# Substitutions in an antibody Fv against a HigA antitoxin

## The starting design

The starting design was an antibody Fv modelled against a largely helical surface of a bacterial HigA family addiction module antitoxin. Every structure and binding outcome here was computed, not measured.

Target: MKREREPTHPGEILREDVLPALGMSVSEAARQLRVSRQALHRVLSGSSAVSADMAVRLGRFCGNGPDLWLRMQGAHDLWHAQQRLARELEHIPAHTVA

Starting design: VH: QVQLVQSGAEVKKPGASVKVSCKASGYTFTRYAMHWVRQAPGQGLEWMGYIKVKNGNTNYHQNFKDRVTMTRDTSISTAYMELSRLRSDDTAVYYCARQLFFATYSDPFDPWGQGTTVTVSS VL: DIVMSQSPSSLSASVGDRVTITCKSSQSLFDDRYYGYRLAWYQQKPGKSPKLLIYWAEFRASGVPDRFSGSGSGTDFTLTISSLQPEDFATYYCQQTSGPVTFGQGTKLEIK

The two are predicted to dock like this:
Amino acid sequence: MKREREPTHPGEILREDVLPALGMSVSEAARQLRVSRQALHRVLSGSSAVSADMAVRLGRFCGNGPDLWLRMQGAHDLWHAQQRLARELEHIPAHTVA
Amino acid sequence: QVQLVQSGAEVKKPGASVKVSCKASGYTFTRYAMHWVRQAPGQGLEWMGYIKVKNGNTNYHQNFKDRVTMTRDTSISTAYMELSRLRSDDTAVYYCARQLFFATYSDPFDPWGQGTTVTVSS
Amino acid sequence: DIVMSQSPSSLSASVGDRVTITCKSSQSLFDDRYYGYRLAWYQQKPGKSPKLLIYWAEFRASGVPDRFSGSGSGTDFTLTISSLQPEDFATYYCQQTSGPVTFGQGTKLEIK
């Protein structure tokens, strides 16, 4: 699939959709997720990735399992890696099965 | 554990109204939208609309907009769908169905109620 | 409304067969916020309510056996049953939630 714009960081979903739907402060969310407030702020701002550990916590917390969180993070990271590596990819040979 | 239990079967004459109830248990009722879907005998599934349980706001499919009313009573965790000016082609099984996830962004439905058969005959 | 077209409309298969049901939408179901396709699959047995099998085109719902899988992208989606069991005969529906909710017309699976 071609992606023409930056994927949403999963922290944005948590910040814009989940916490408001719960009416919950960042401090209370961090307490319930059993992470530091600073770690949660970094995910919410998009400055830290949703790790596998955090995806499991969020999956339980939100009731939607870890896979959606990891897919969103993977898409975000893949898009950025493709932008960063565009020139390098010209030098990596493609081995295709015909 | 998460369960939707609907009111019993109804037999109505053309021109009447029917109000189907859907009692929720096992989850925080106000966090999830409730959808209503009907299925005529031998036919597929037809979406009628939803209600956001938290604030009562509704979104009806255009085909039902002027005949359907969806409400809820949060004190007894119950959603309602009322269809007025019934016709024989409104004969169907009517289902309530909860959105899958509480952060309501066009999710599929799980669970579904058991269905309420509404028969409209002269 | 987004039109959902299923094929085949019906099929017969034997226990142990691999079964594939397809669903096509009249427009892309991609959601660039959740990075997925807003496509679900349901199983419905006679006299029963639908049961969610697959959501976001590929994730199995809780309690759904591993033999059920979903795939696809854009407008083309597939439900696969890897080894058909006697309890799998039912009607299967796809659903989109990108716009006002619509369902495919259904695929009736009969076991020989």

Numbering runs sequentially along each chain. H: and L: mark the binder's heavy and light chains, and target residues carry no prefix.

In CDR-H3, H:F101 lay against G63 and N64, while H:F102 and H:A103 met a hydrophobic patch around V18. H:R31 of CDR-H1 touched L22. CDR-L1 reached from the target's N-terminal loop to E12, I13 and D17, and also met L68 and A75. CDR-L2 covered D67, L68 and R71.

## L:W56->D

In CDR-L2, L:W56 rested against L68 and R71. As a variant of the starting design, L:W56->D was predicted to be a weaker binder.

The aspartate formed a salt bridge with R71, and the L:Y34 backbone gained a hydrogen bond to that arginine. However, L:D56 and L:F59 both left L68, and L:Y35 left P7. A charge pair apparently could not replace a broad aromatic side chain here.

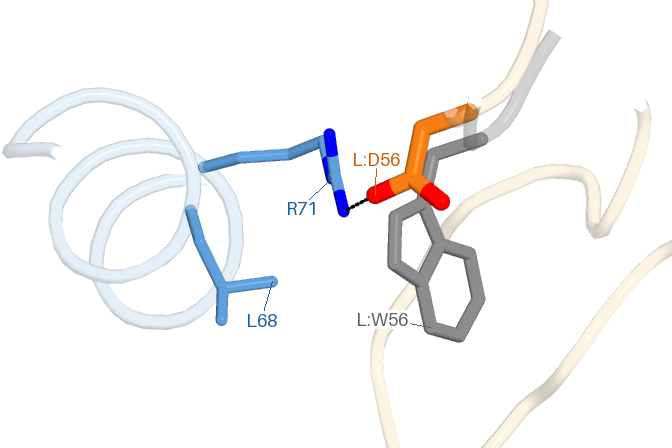
L:W56->D beside L68 and R71, with the old side chain in gray, the new one in orange and target residues in blue. Each close-up shows one of several predicted models, with close polar atoms joined by dashes; the text goes by what most predictions agree on, which may be fewer bonds.

## H:F102->P

The ring of H:F102 covered V18, L22 and C62. The proline variant was expected to lose affinity.

Proline only grazed L22 and C62. Its compact ring probably could not span the patch, and it may also have constrained the CDR-H3 backbone.

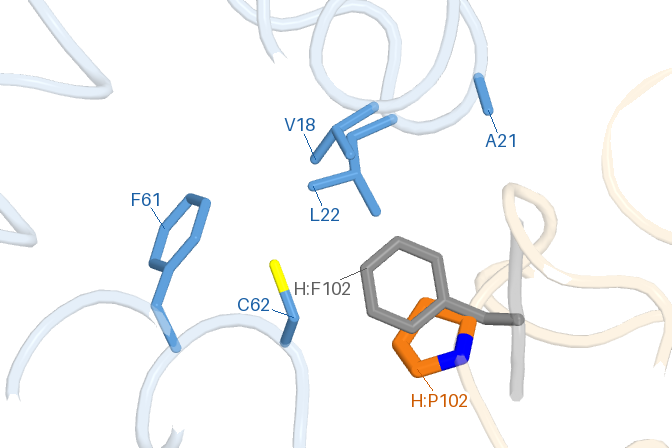
H:F102->P with V18, A21, L22, F61 and C62.

## L:Y34->S

In CDR-L1, L:Y34 touched I13 and L68 and hydrogen-bonded to D17. Our model estimated that serine diminished binding.

Those contacts gave way to a backbone hydrogen bond with R3, the binder shifted on the target, and H:Y105 met I13. Serine retains a hydroxyl but lacks the ring, which likely supplied both packing and the reach to D17.

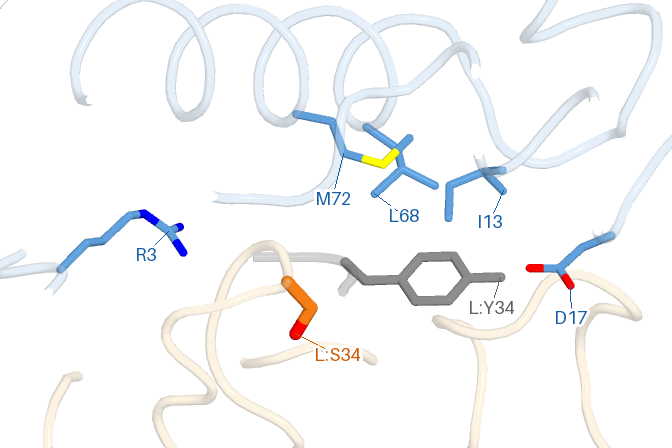
L:Y34->S with R3, I13, D17 and L68.

## L:F30->V

L:F30 of CDR-L1 leaned on M1, at the target's N-terminus. In silico, the valine variant's affinity declined relative to the starting design.

Valine still touched M1, while L:Y35 gained contact with M1 and lost P7. The smaller side chain may have covered the methionine less well, but the contacts gave no clear explanation.

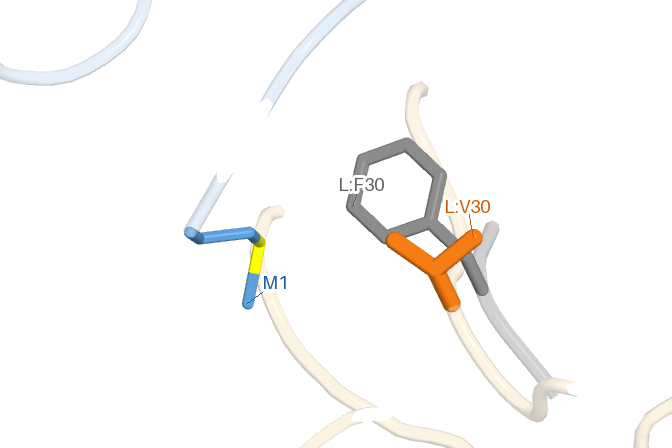
L:F30->V beside M1.

## L:Y35->F

L:Y35, also in CDR-L1, lay against R3, P7 and A75. The phenylalanine variant was predicted to bind about as effectively as the starting design, so tyrosine stayed.

Phenylalanine kept the same partners and added a backbone hydrogen bond to R71. The tyrosine hydroxyl seemed to contribute little.

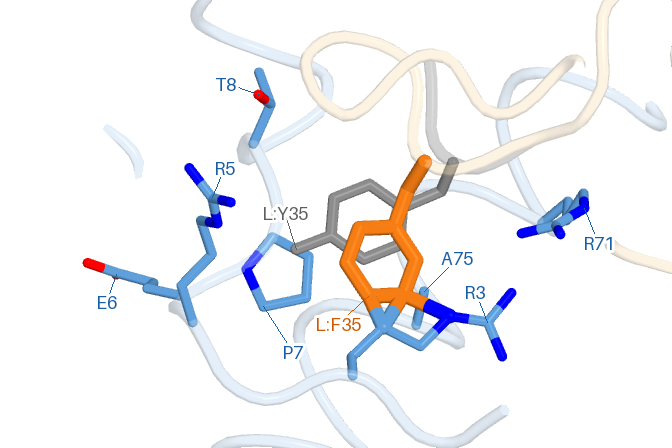
L:Y35->F with R3, P7, R71 and A75.

## L:G36->A

L:G36 of CDR-L1 only brushed R71. The alanine variant was expected to keep roughly the same affinity and was not carried forward.

Alanine made glancing contact with L68 and R71, probably burying too little surface to matter.

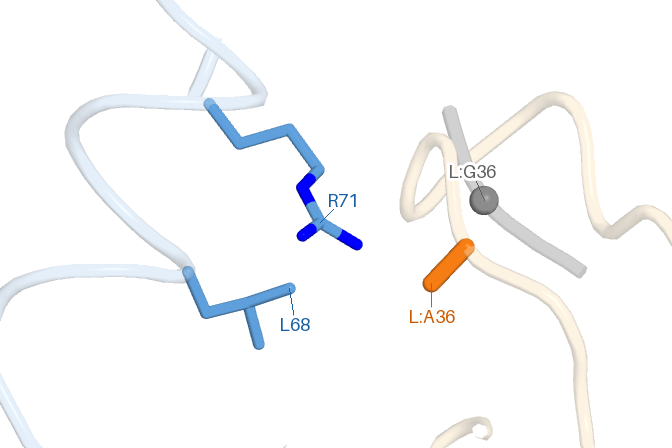
L:G36->A near L68 and R71.

## L:R33->I

In CDR-L1, L:R33 formed salt bridges with E12 and D17 and lay along I13. Our model estimated that isoleucine weakened binding.

Isoleucine scarcely reached T8 and I13, although H:F101 gained contact with C62. A short, purely hydrophobic side chain offers acidic residues no polar partner, which likely explained the loss.

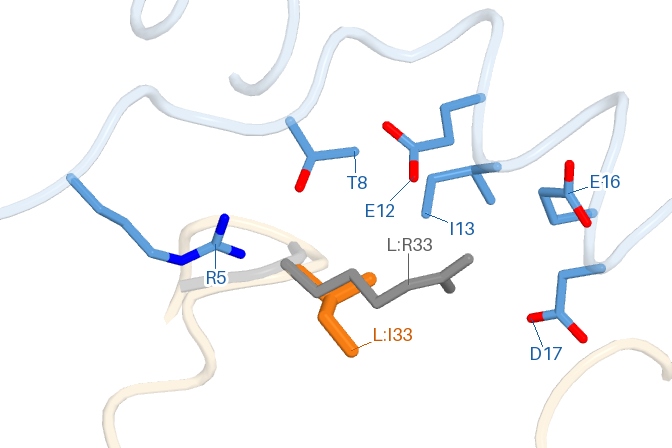
L:R33->I with T8, E12, I13 and D17.

## L:W56->Y

This substitution put tyrosine in place of the tryptophan that covered L68 and R71. In silico, affinity was on par with the starting design, which remained the best design so far.

Tyrosine touched R71 only lightly, and H:F101 picked up C62. Compared with aspartate, a neutral aromatic ring seemed acceptable, though the contacts did not explain why the lost packing cost so little.

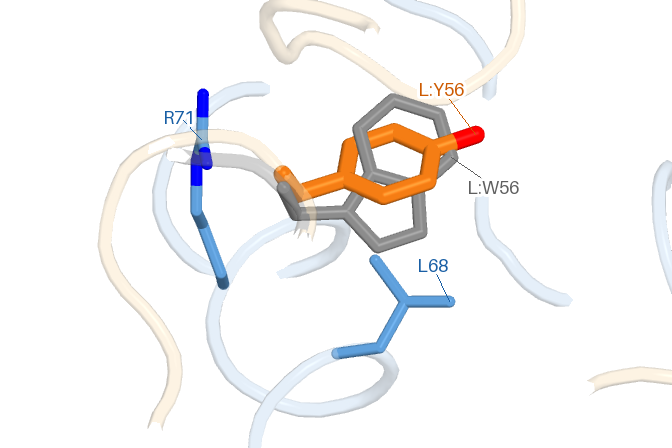
L:W56->Y beside L68 and R71.

## H:A103->W

In CDR-H3, H:A103 contacted only V18. As a variant of the starting design, H:A103->W was predicted to be a stronger binder, and it became the best design so far.

Tryptophan nestled among I13, V18, C62, N64, L68 and W69 and hydrogen-bonded to the backbone of C62, while L:Y35 lost P7. An indole offers a wide nonpolar face together with a hydrogen-bond donor. It probably filled a largely hydrophobic pocket between helices that alanine had left open.

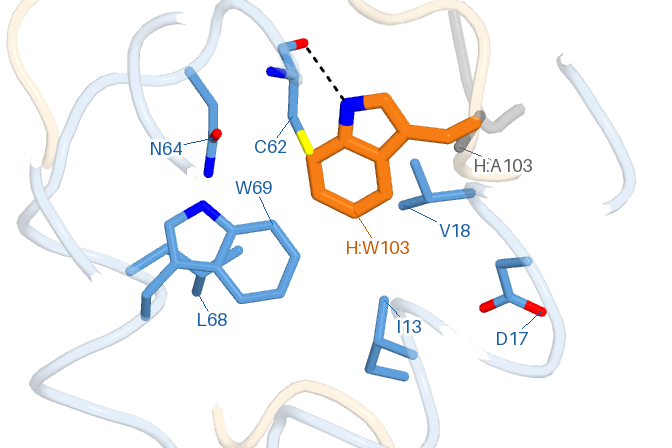
H:A103->W with I13, V18, C62, N64, L68 and W69.

## L:E58->D

L:E58 of CDR-L2 formed a salt bridge with R71. The aspartate variant was expected to gain affinity over the best design so far, and it was carried forward with H:W103.

Aspartate made the same salt bridge, so the contacts did not explain the gain. One possibility is that a shorter side chain gave up less freedom on pairing.

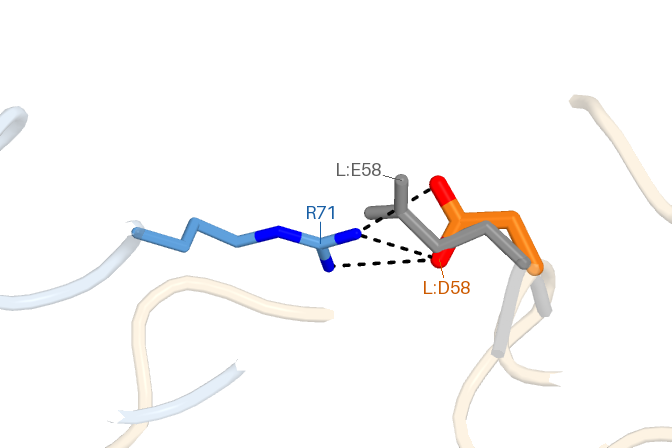
L:E58->D beside R71.

## L:G36->L

In the best design so far, L:G36 had no consistent contact with the target. Our model estimated that leucine boosted binding, and it was kept alongside H:W103 and L:D58.

Leucine settled against L68. Nearby, L:W56 gained contact with N64, while L:Y55 lost a hydrogen bond to the N64 backbone. Leucine may have bridged a gap too wide for alanine, although alanine was tried in a different background.

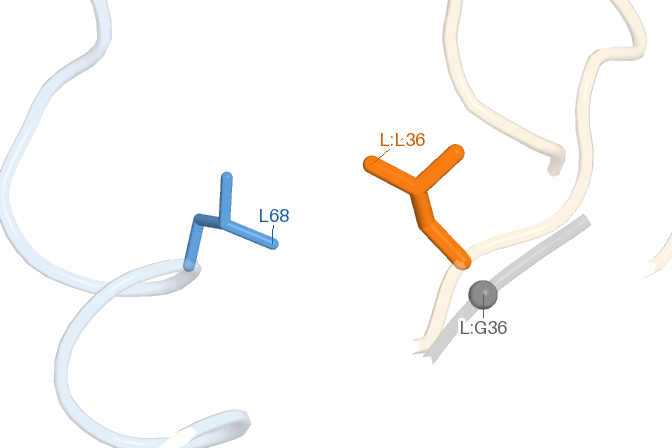
L:G36->L beside L68.

## L:Y35->F next to L:L36

By now, L:Y35 rested only on A75. In silico, the phenylalanine variant's affinity was about level with the best design so far, and tyrosine was retained.

The ring still met A75, again suggesting that the hydroxyl was dispensable.

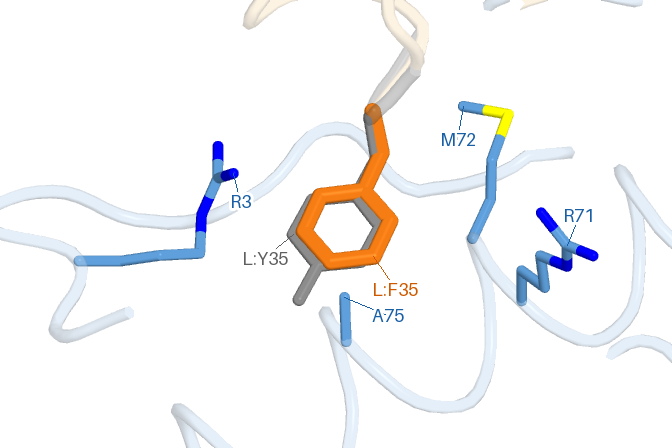
L:Y35->F with R3, R71, M72 and A75.

## H:W103->A

H:W103 contacted I13, V18, C62, N64 and W69 and hydrogen-bonded to the C62 backbone. With alanine restored, the variant was predicted to be a far weaker binder than the best design so far.

Alanine reached only D17 and V18. The light chain also lost the salt bridge from L:D32 to R3 and the packing of L:L36 against L68 and L:W56 against N64. Tryptophan therefore appeared to steady the wider interface as well as fill its pocket.

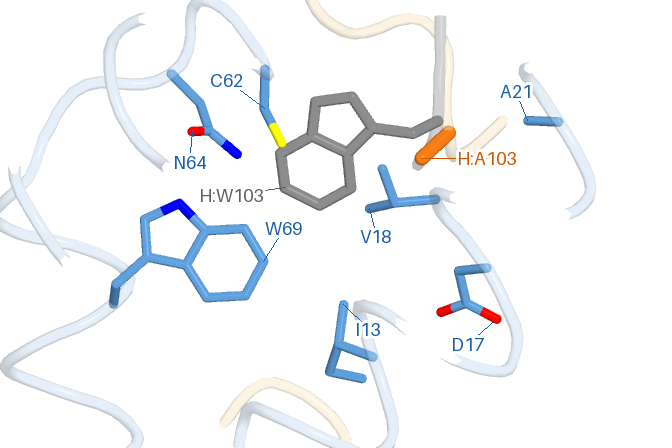
H:W103->A with I13, D17, V18, C62, N64 and W69.

## H:F102->L

H:F102 now spanned V18, A21, L22 and C62. The leucine variant was expected to lose affinity.

Leucine held A21 and L22 but gave up V18 and C62. Hydrophobicity alone seemed insufficient without the breadth of the ring.

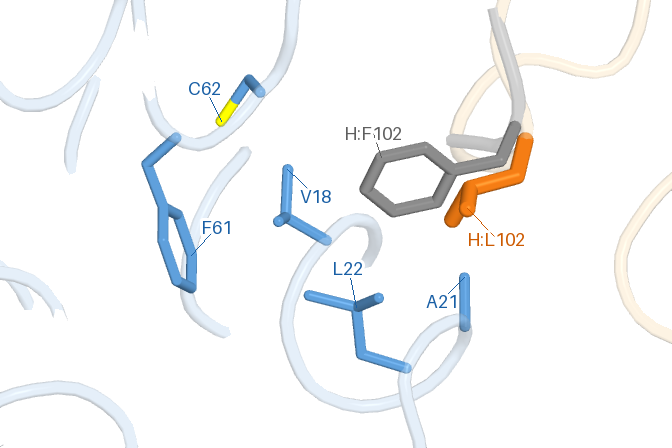
H:F102->L with V18, A21, L22 and C62.

## H:F102->K

Lysine next replaced the same phenylalanine over V18, A21, L22 and C62. Our model estimated that the substitution diminished binding.

Only the contact with L22 survived. A slender, flexible chain with a charged tip was probably a poor match for this nonpolar patch.

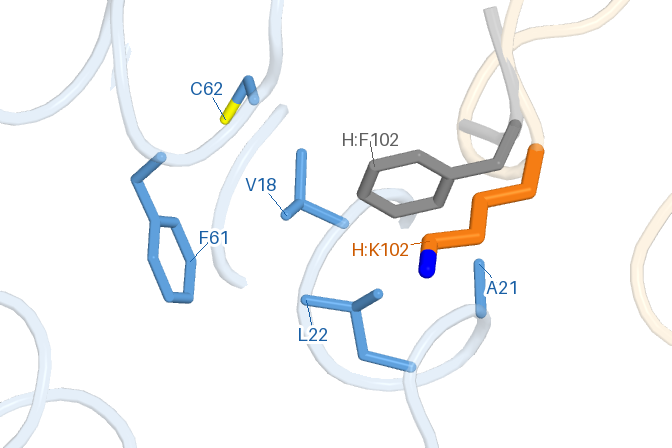
H:F102->K with V18, A21, L22 and C62.

## L:R33->Y

L:R33 paired with E12 and D17, touched I13 and made a backbone hydrogen bond to T8. In silico, the tyrosine variant's affinity was on par with the best design so far, so arginine stayed.

Tyrosine preserved the backbone bond, lay against T8, I13 and D17, and hydrogen-bonded to D17. Unlike isoleucine, it apparently offset the lost salt bridges through packing and a polar tip.

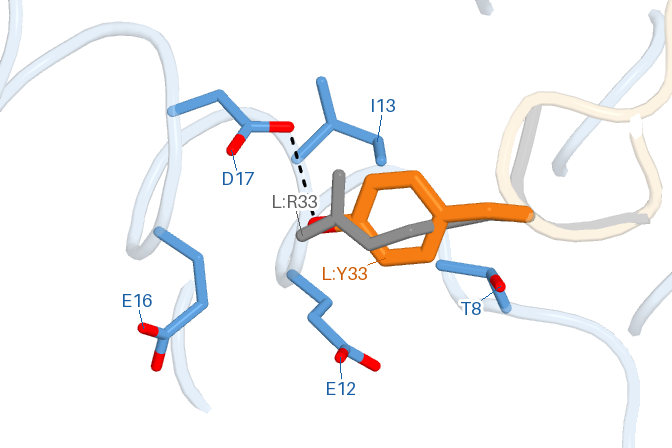
L:R33->Y with T8, E12, I13 and D17.

## L:Y35->N

Here asparagine replaced the tyrosine resting on A75. The variant was predicted to be about as effective a binder as the best design so far, and it was not adopted.

Asparagine merely skimmed R71 and A75, and L:L36 lost its packing against L68. The ring thus seemed unnecessary, and the L68 contact may not have been the whole reason for leucine's earlier benefit.

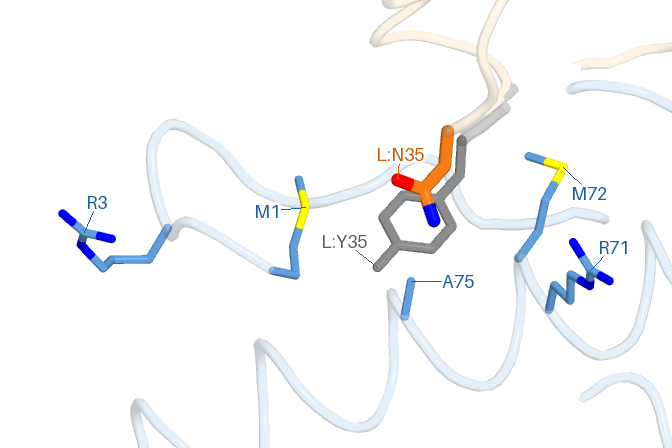
L:Y35->N with R3, R71, M72 and A75.

## H:W103->V

H:W103 sat among I13, V18, C62, N64 and W69, with its hydrogen bond to the C62 backbone. The valine variant was expected to suffer a large loss of affinity.

Valine contacted only V18. L:D32 lost its salt bridge and backbone hydrogen bond to R3, and L:L36 came off L68. Like alanine, valine was probably too small for the pocket, and its side chain cannot donate a hydrogen bond.

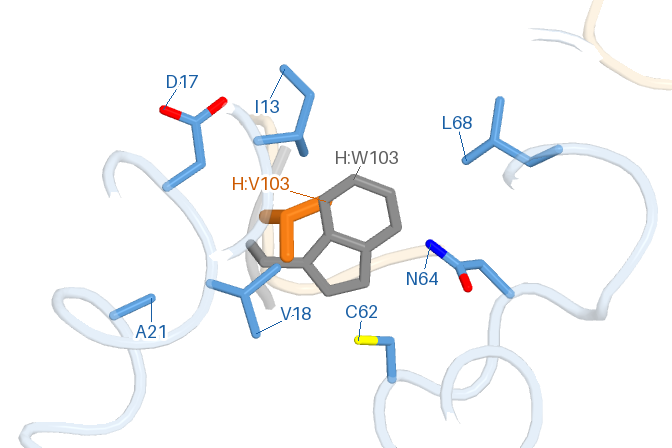
H:W103->V with I13, V18, C62, N64 and L68.

## The final design

The best design overall combined H:A103->W, L:E58->D and L:G36->L. It was predicted to bind far better than the starting design, and its interface was modelled with confidence.

Final design: VH: QVQLVQSGAEVKKPGASVKVSCKASGYTFTRYAMHWVRQAPGQGLEWMGYIKVKNGNTNYHQNFKDRVTMTRDTSISTAYMELSRLRSDDTAVYYCARQLFFWTYSDPFDPWGQGTTVTVSS VL: DIVMSQSPSSLSASVGDRVTITCKSSQSLFDDRYYLYRLAWYQQKPGKSPKLLIYWADFRASGVPDRFSGSGSGTDFTLTISSLQPEDFATYYCQQTSGPVTFGQGTKLEIK

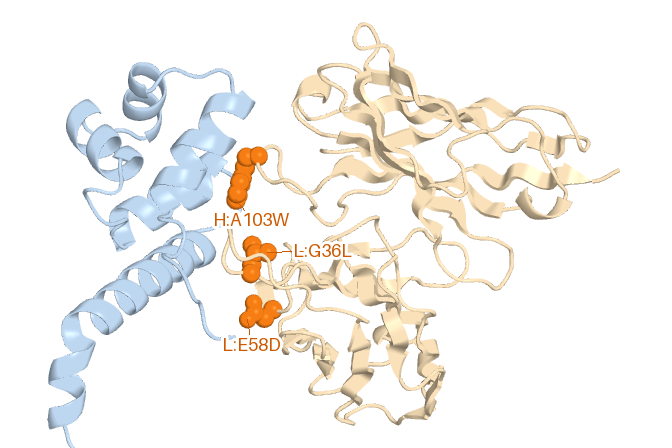
The whole final complex, with the target in pale blue, the binder in pale orange and the side chains that differ from the start as orange spheres.

## What this target wants from a binder

The predictions favored large aromatic side chains in CDR-H3. Tryptophan at H:103, in the pocket lined by I13, V18, C62 and W69, mattered most. Phenylalanine at H:102 covered the adjoining patch toward L22.

In CDR-L1, they favored phenylalanine at L:30, tyrosine at L:34 and leucine at L:36. L:33 needed a long side chain able to bond with D17, either arginine or tyrosine, whereas L:35 tolerated both phenylalanine and asparagine. In CDR-L2, the preference was for an aromatic ring at L:56 and for aspartate over glutamate at L:58, opposite R71.

Above all, the predictions argued against small residues at H:103. They also disfavored proline, leucine or lysine at H:102, valine at L:30, isoleucine at L:33, serine at L:34, and trading the ring at L:56 for aspartate, even though that formed a salt bridge.